Client: The target is Cysteine-rich CPCC domain-containing protein.

Target sequence: MTTGASPCIVCRNLTVGVPGNHEICPVCGWQDDGGDYRDPDRYVGGPNHVTLREARQNYEEFGASERRRVDRVRPPLPEEVAPPQEQARAPVPAPEPSWLEFIDNPEIIRAVYGEQAVPELDGVTVREICWHWEGPSVLIRFDLPAYPDAPPQEWRESRFDTAQVELRLLGAAAALEAGQDCTPVGSIVLGKGSAAPVHVTLDAPRFRARVNARSAVVRAVTGYLRNEPHEE

Starting nanobody: EVQLVESGGGLVQPGGSLRLSCTTSTSLSNIFYNGWYRQAPGKQRELVASIFDTGSTNYADSMKGRFTISRDNARNTVFLEMNNLTTEDTAVYYCNAIVYRGVSQLEDYWGQGTQVTVSS

Consultant: Every structure and binding outcome here is computed rather than measured.

Client: Numbering sequentially along each chain, do the nanobody mutations F52W and L106M together tighten or loosen binding?

Consultant: F52, in CDR2, rests against target D104, while L106, in CDR3, lies against target R219 and shares a backbone hydrogen bond with it. The pair is predicted to loosen binding greatly. No reliable pose emerges, so contacts cannot explain the loss or assign it to either mutation. The starting design remains our baseline.

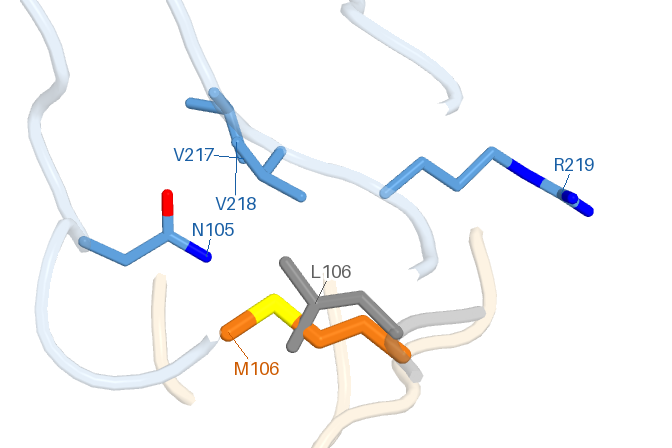
L106M overlaid on the baseline pose near target V217 and R219, with the old side chain gray, the new one orange and target residues blue. In every panel, a dashed line is a polar contact in that particular model; the text follows the consensus of the predictions, so the two can differ.

Client: What is the expected effect of V103I?

Consultant: V103, in CDR3, only grazes target I108. The mutation is expected to have essentially no effect and is not kept. Isoleucine grazes the same residue, so its extra carbon probably finds little to grip.

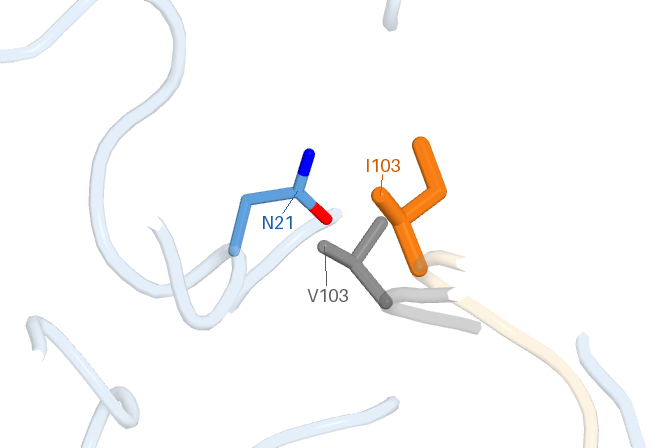
V103I with target N21, the old binder overlaid on the new pose.

Client: Would S104I with L106Y raise or lower binding?

Consultant: These CDR3 residues contact target V221 and R219 respectively, each with a backbone hydrogen bond. The pair would most likely lower predicted binding sharply, so the baseline stands. The variant cannot be placed with confidence, and this comparison cannot separate the two mutations.

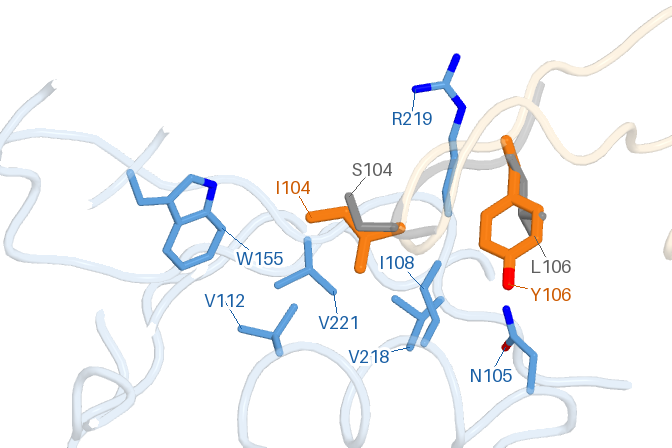
S104I and L106Y overlaid on the baseline pose near target V112, W155, R219 and V221.

Client: With Q105E, is binding tightened or loosened?

Consultant: Binder Q105, in CDR3, sits against target A220. Loosened, by the look of the prediction, so it is dropped. There is no dependable pose to interpret, though glutamate is so close to glutamine in shape that its negative charge is the natural suspect.

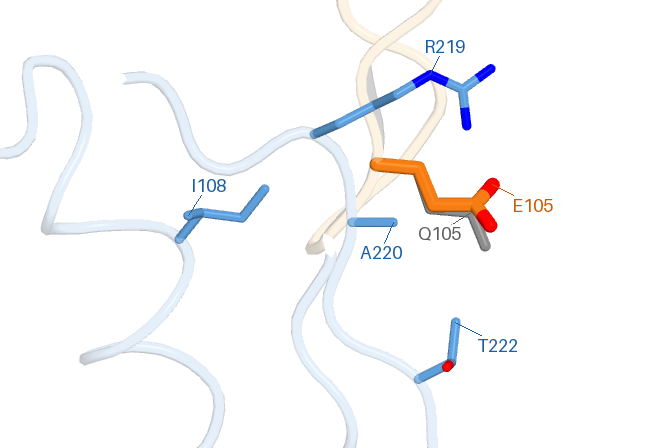
Q105E overlaid on the baseline pose near target R219, A220 and T222.

Client: What should I expect from S104G?

Consultant: Binder S104 touches target V221, and their backbones are hydrogen bonded. Glycine is expected to diminish binding and is left out. The pose is too uncertain to show why, but removing the side chain may make this stretch of CDR3 too flexible.

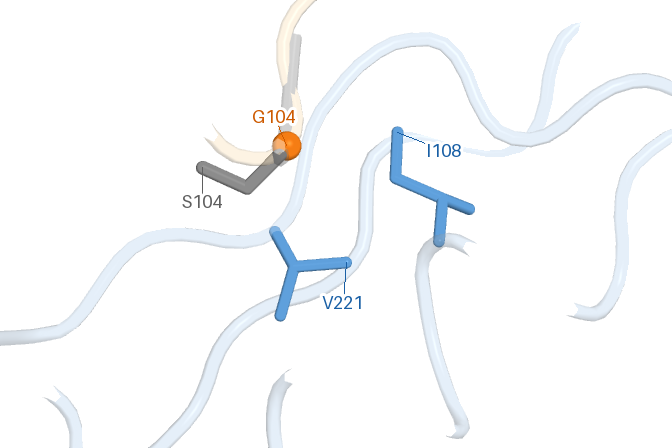
S104G overlaid on the baseline pose near target I108 and V221.

Client: Relative to the baseline, would F32Y raise or lower binding?

Consultant: F32, in CDR1, nestles against target D104, N105 and V217. Tyrosine is predicted to lower binding a great deal, so phenylalanine stays. No trustworthy pose results. Perhaps the added hydroxyl lacks room or a hydrogen bonding partner.

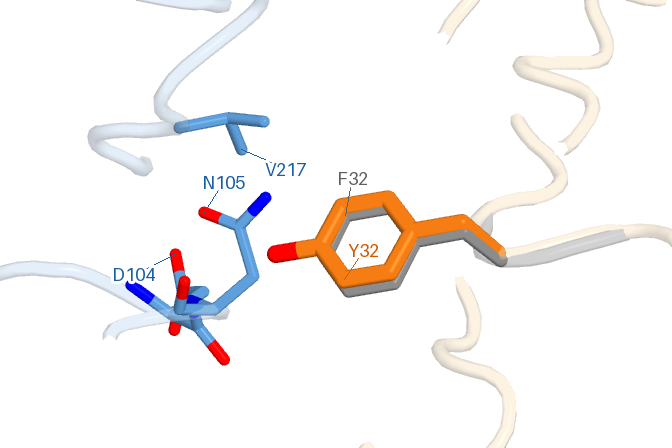
F32Y overlaid on the baseline pose near target D104, N105 and V217.

Client: Does Q105R tighten or loosen binding?

Consultant: The binder's glutamine leans on target A220. Modelled binding tightens, and Q105R joins the baseline. The pose shifts, with arginine keeping that contact but approaching the similarly charged target R219. That should be unfavorable, so the contacts do not explain the gain.

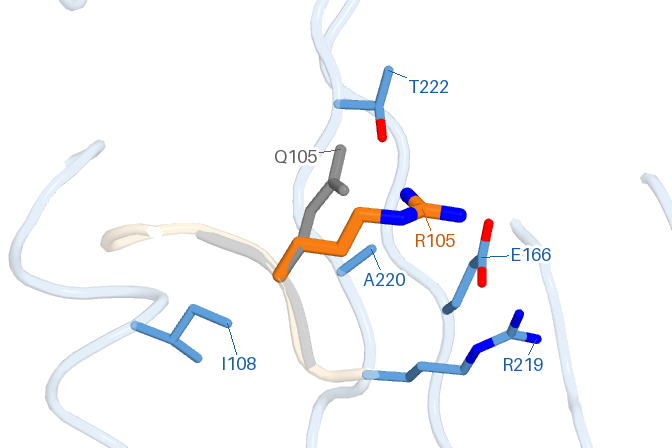
Q105R among target E166, R219, A220 and T222.

Client: What is the expected effect of S104L?

Consultant: In this baseline, binder S104 offers just its backbone hydrogen bond to target V221. Leucine is expected to enhance binding greatly and is carried forward with Q105R. It preserves the bond and reaches target V112 and W155, probably burying hydrophobic surface that a small, polar serine cannot cover. The pose also shifts: binder D53 hydrogen bonds to target H49, and binder Y100 meets target G46 and P47, which may contribute.

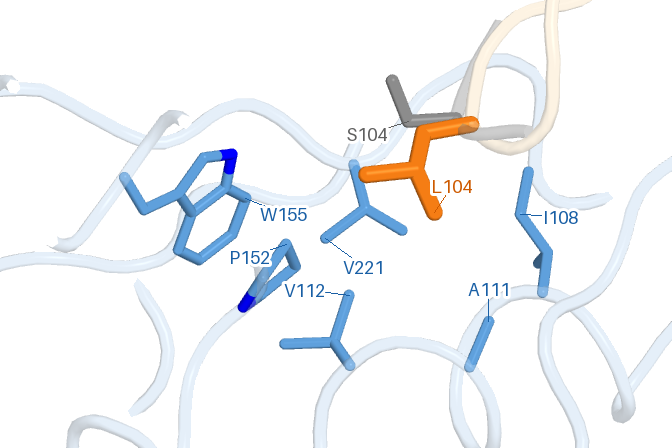
S104L near target V112, W155 and V221, the old binder overlaid on the new pose.

Client: Would L106Y alone raise or lower binding?

Consultant: Binder L106 still rests on target R219, bonded backbone to backbone. Tyrosine would most likely lower predicted binding steeply, and it is rejected. Yet it keeps those interactions, touches target N105 and I108, and hydrogen bonds to that asparagine, while binder D61 gains a salt bridge to target R214. These contacts do not account for the loss. The bulky ring may be costly to accommodate.

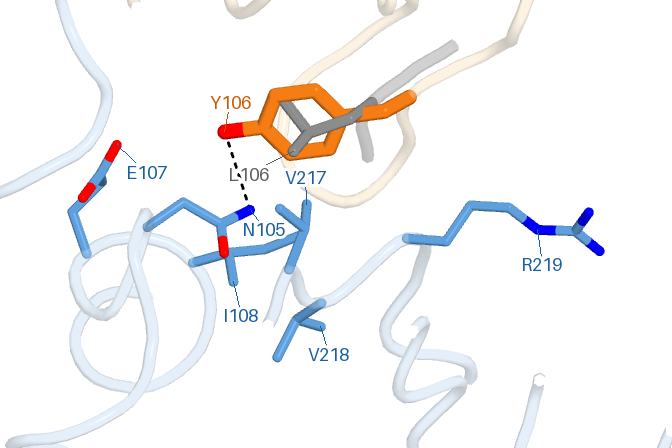
L106Y among target N105, I108 and R219.

Client: With F32L and S56K together, is binding tightened or loosened?

Consultant: Binder F32 touches target D104, N105 and V217, whereas S56, in CDR2, has no consistent partner. Tightened, the prediction suggests, and both enter the baseline. Leucine retains target N105 and V217 but gives up D104, which the lysine now touches and holds in a salt bridge. Binder F52 also gains target S215 and V217. The new charge pair plausibly helps, but neither mutation can be credited separately.

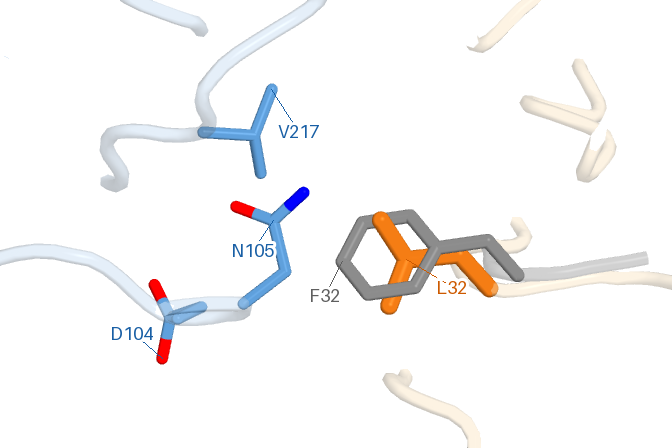
F32L beside target D104, N105 and V217.

Client: What effect should I98E with D108F have?

Consultant: Both are in CDR3, where I98 lies against target L170 and D108 forms a salt bridge with target R168. They are expected to diminish binding severely, and neither is kept. Glutamate takes over the salt bridge but loses the hydrophobic contact, while phenylalanine scarcely reaches that arginine. Target E107 gains a hydrogen bond from binder Y100, but also a like-charged neighbor in binder D53. Relocating the salt bridge apparently fails to replace the original arrangement.

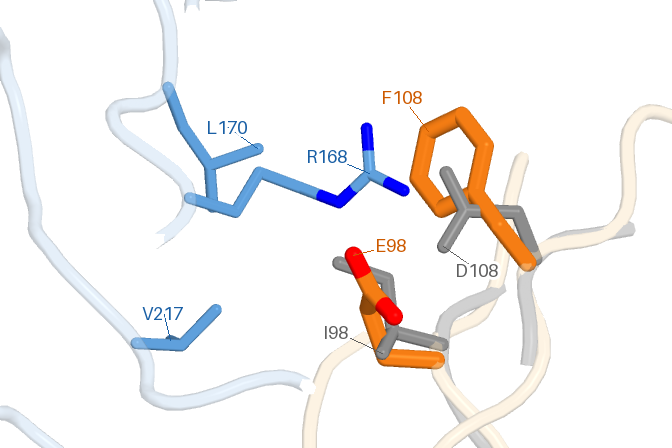
I98E and D108F near target R168, L170 and V217.

Client: Would L106G raise or lower binding?

Consultant: Binder L106 now covers target V217 as well as R219, its backbone partner. Glycine is predicted to lower binding substantially, so leucine stays. The backbone hydrogen bond survives, but the packing vanishes. Binder F52 also loses target S215, and binder I98 loses target L170, suggesting that a side chain here supports the surrounding interface.

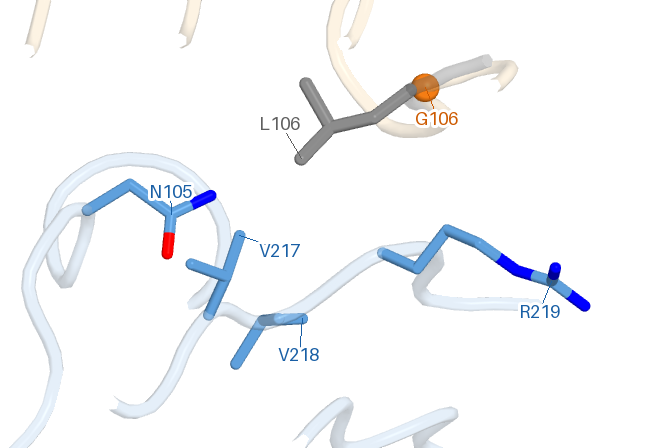
L106G beside target N105, V217 and R219.

Client: Do I98M and R105D together tighten or loosen binding?

Consultant: Binder I98 contacts target L170, and binder R105 sits on target A220, near R219. Computed binding loosens, leaving the baseline as it is. Methionine touches target R168 and L170, aspartate keeps target A220 without the like-charge pairing, and binder L106 gains a backbone hydrogen bond to target R219. None of that explains a loss. The result echoes Q105E, hinting that an acid is unwelcome here, although methionine could be responsible.

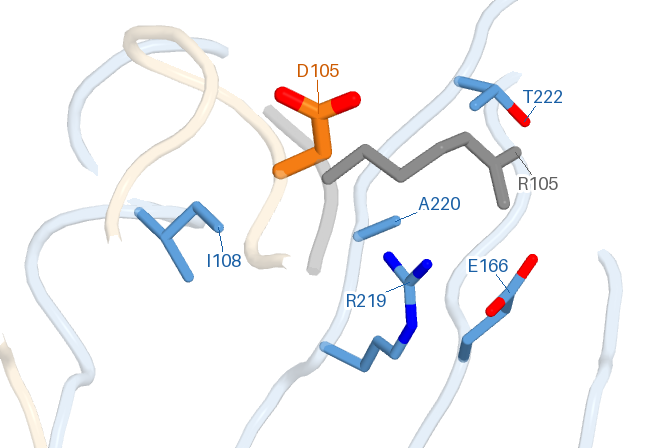
R105D among target E166, R219, A220 and T222.

Client: What is the expected effect of R105S?

Consultant: Again, the binder's arginine touches target A220 and lies close to target R219. Serine is expected to make no real difference, so R105 stays. It keeps the alanine contact and removes the like-charge pairing. Evidently neither length nor positive charge is essential here in this baseline.

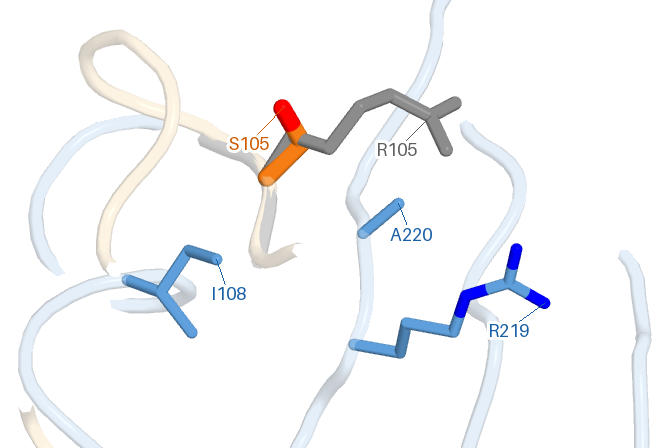
R105S near target I108, R219 and A220, the old binder overlaid on the new pose.

Client: Relative to the baseline, would D108I raise or lower binding?

Consultant: Binder D108 makes the salt bridge to target R168. Lower it, going by the prediction, so aspartate is retained. The nanobody adopts a different pose, with the new isoleucine against target E107 and I108. Those contacts probably cannot repay the lost charge pair.

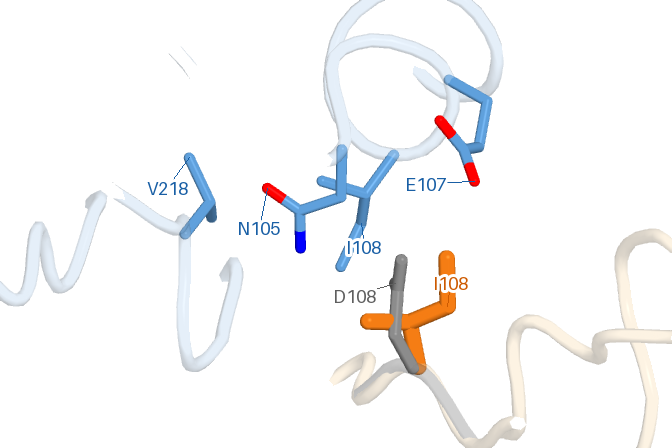
D108I near target N105, E107 and I108, the old binder overlaid on the new pose.

Client: With F52I and L106V, is binding tightened or loosened?

Consultant: Binder F52 spans target D104, S215 and V217, while binder L106 covers target V217 and R219. Seemingly neither, as modelled, so the pair is not adopted. Isoleucine keeps only target D104, and valine keeps target R219 and the backbone bond. Binder K56 loses its hold on target D104, binder I98 trades target L170 for V217, and framework L47 gains target G171. The gains may offset the losses.

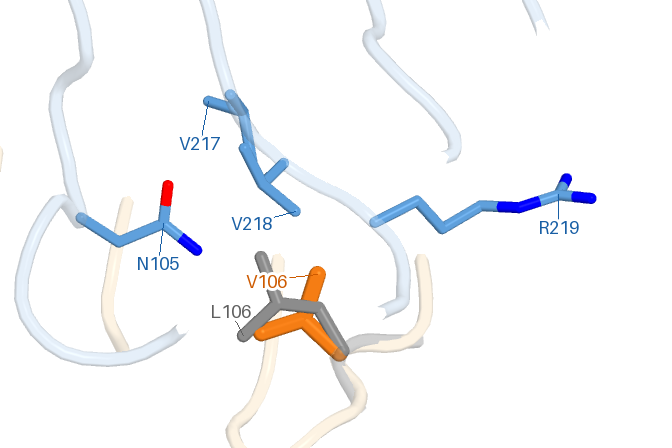
L106V near target N105, V217 and R219, the old binder overlaid on the new pose.

Client: Which design is best overall?

Consultant: The one carrying F32L, S56K, S104L and Q105R. It is predicted to bind far better than the start, with a confidently modelled interface.

Final sequence: EVQLVESGGGLVQPGGSLRLSCTTSTSLSNILYNGWYRQAPGKQRELVASIFDTGKTNYADSMKGRFTISRDNARNTVFLEMNNLTTEDTAVYYCNAIVYRGVLRLEDYWGQGTQVTVSS

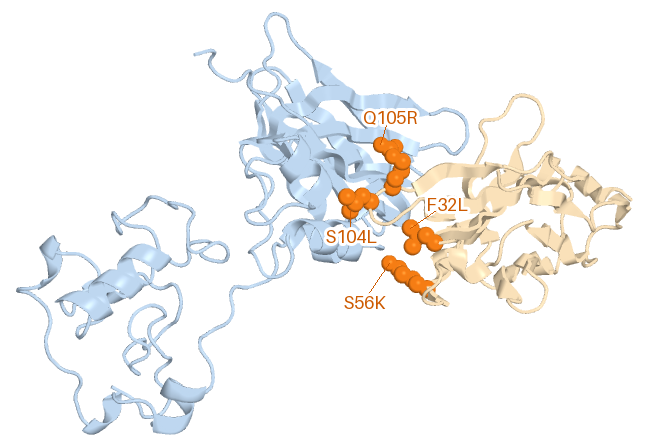
The whole final complex, target pale blue and binder pale orange, with side chains that differ from the start as orange spheres.

Client: What does this target want from a binder?

Consultant: The predictions favor a CDR3 whose backbone bonds to target V221 and R219 through positions 104 and 106, with aliphatic side chains at both. Leucine at 104, reaching target V112 and W155, gives the clearest single gain. Leucine also suits 106, where valine is tolerated alongside F52I. Between them, position 105 accepts arginine or serine against target A220.

They also favor binder D108 paired with target R168, binder I98 against target L170, and the combination of binder L32 on target N105 and V217 with binder K56 on target D104. Around these, binder Y33 meets target L170, framework Y37, Q44 and R45 cover the target loop from W133 to P136, and binder L47, N58, Y59 and D61 surround target R214, though no variant probes those positions.

On the binder, the predictions argue against glycine at 104 or 106, tyrosine at 32 or 106, an acid at 105, and a hydrophobic replacement for D108, even where such a mutation brings new contacts.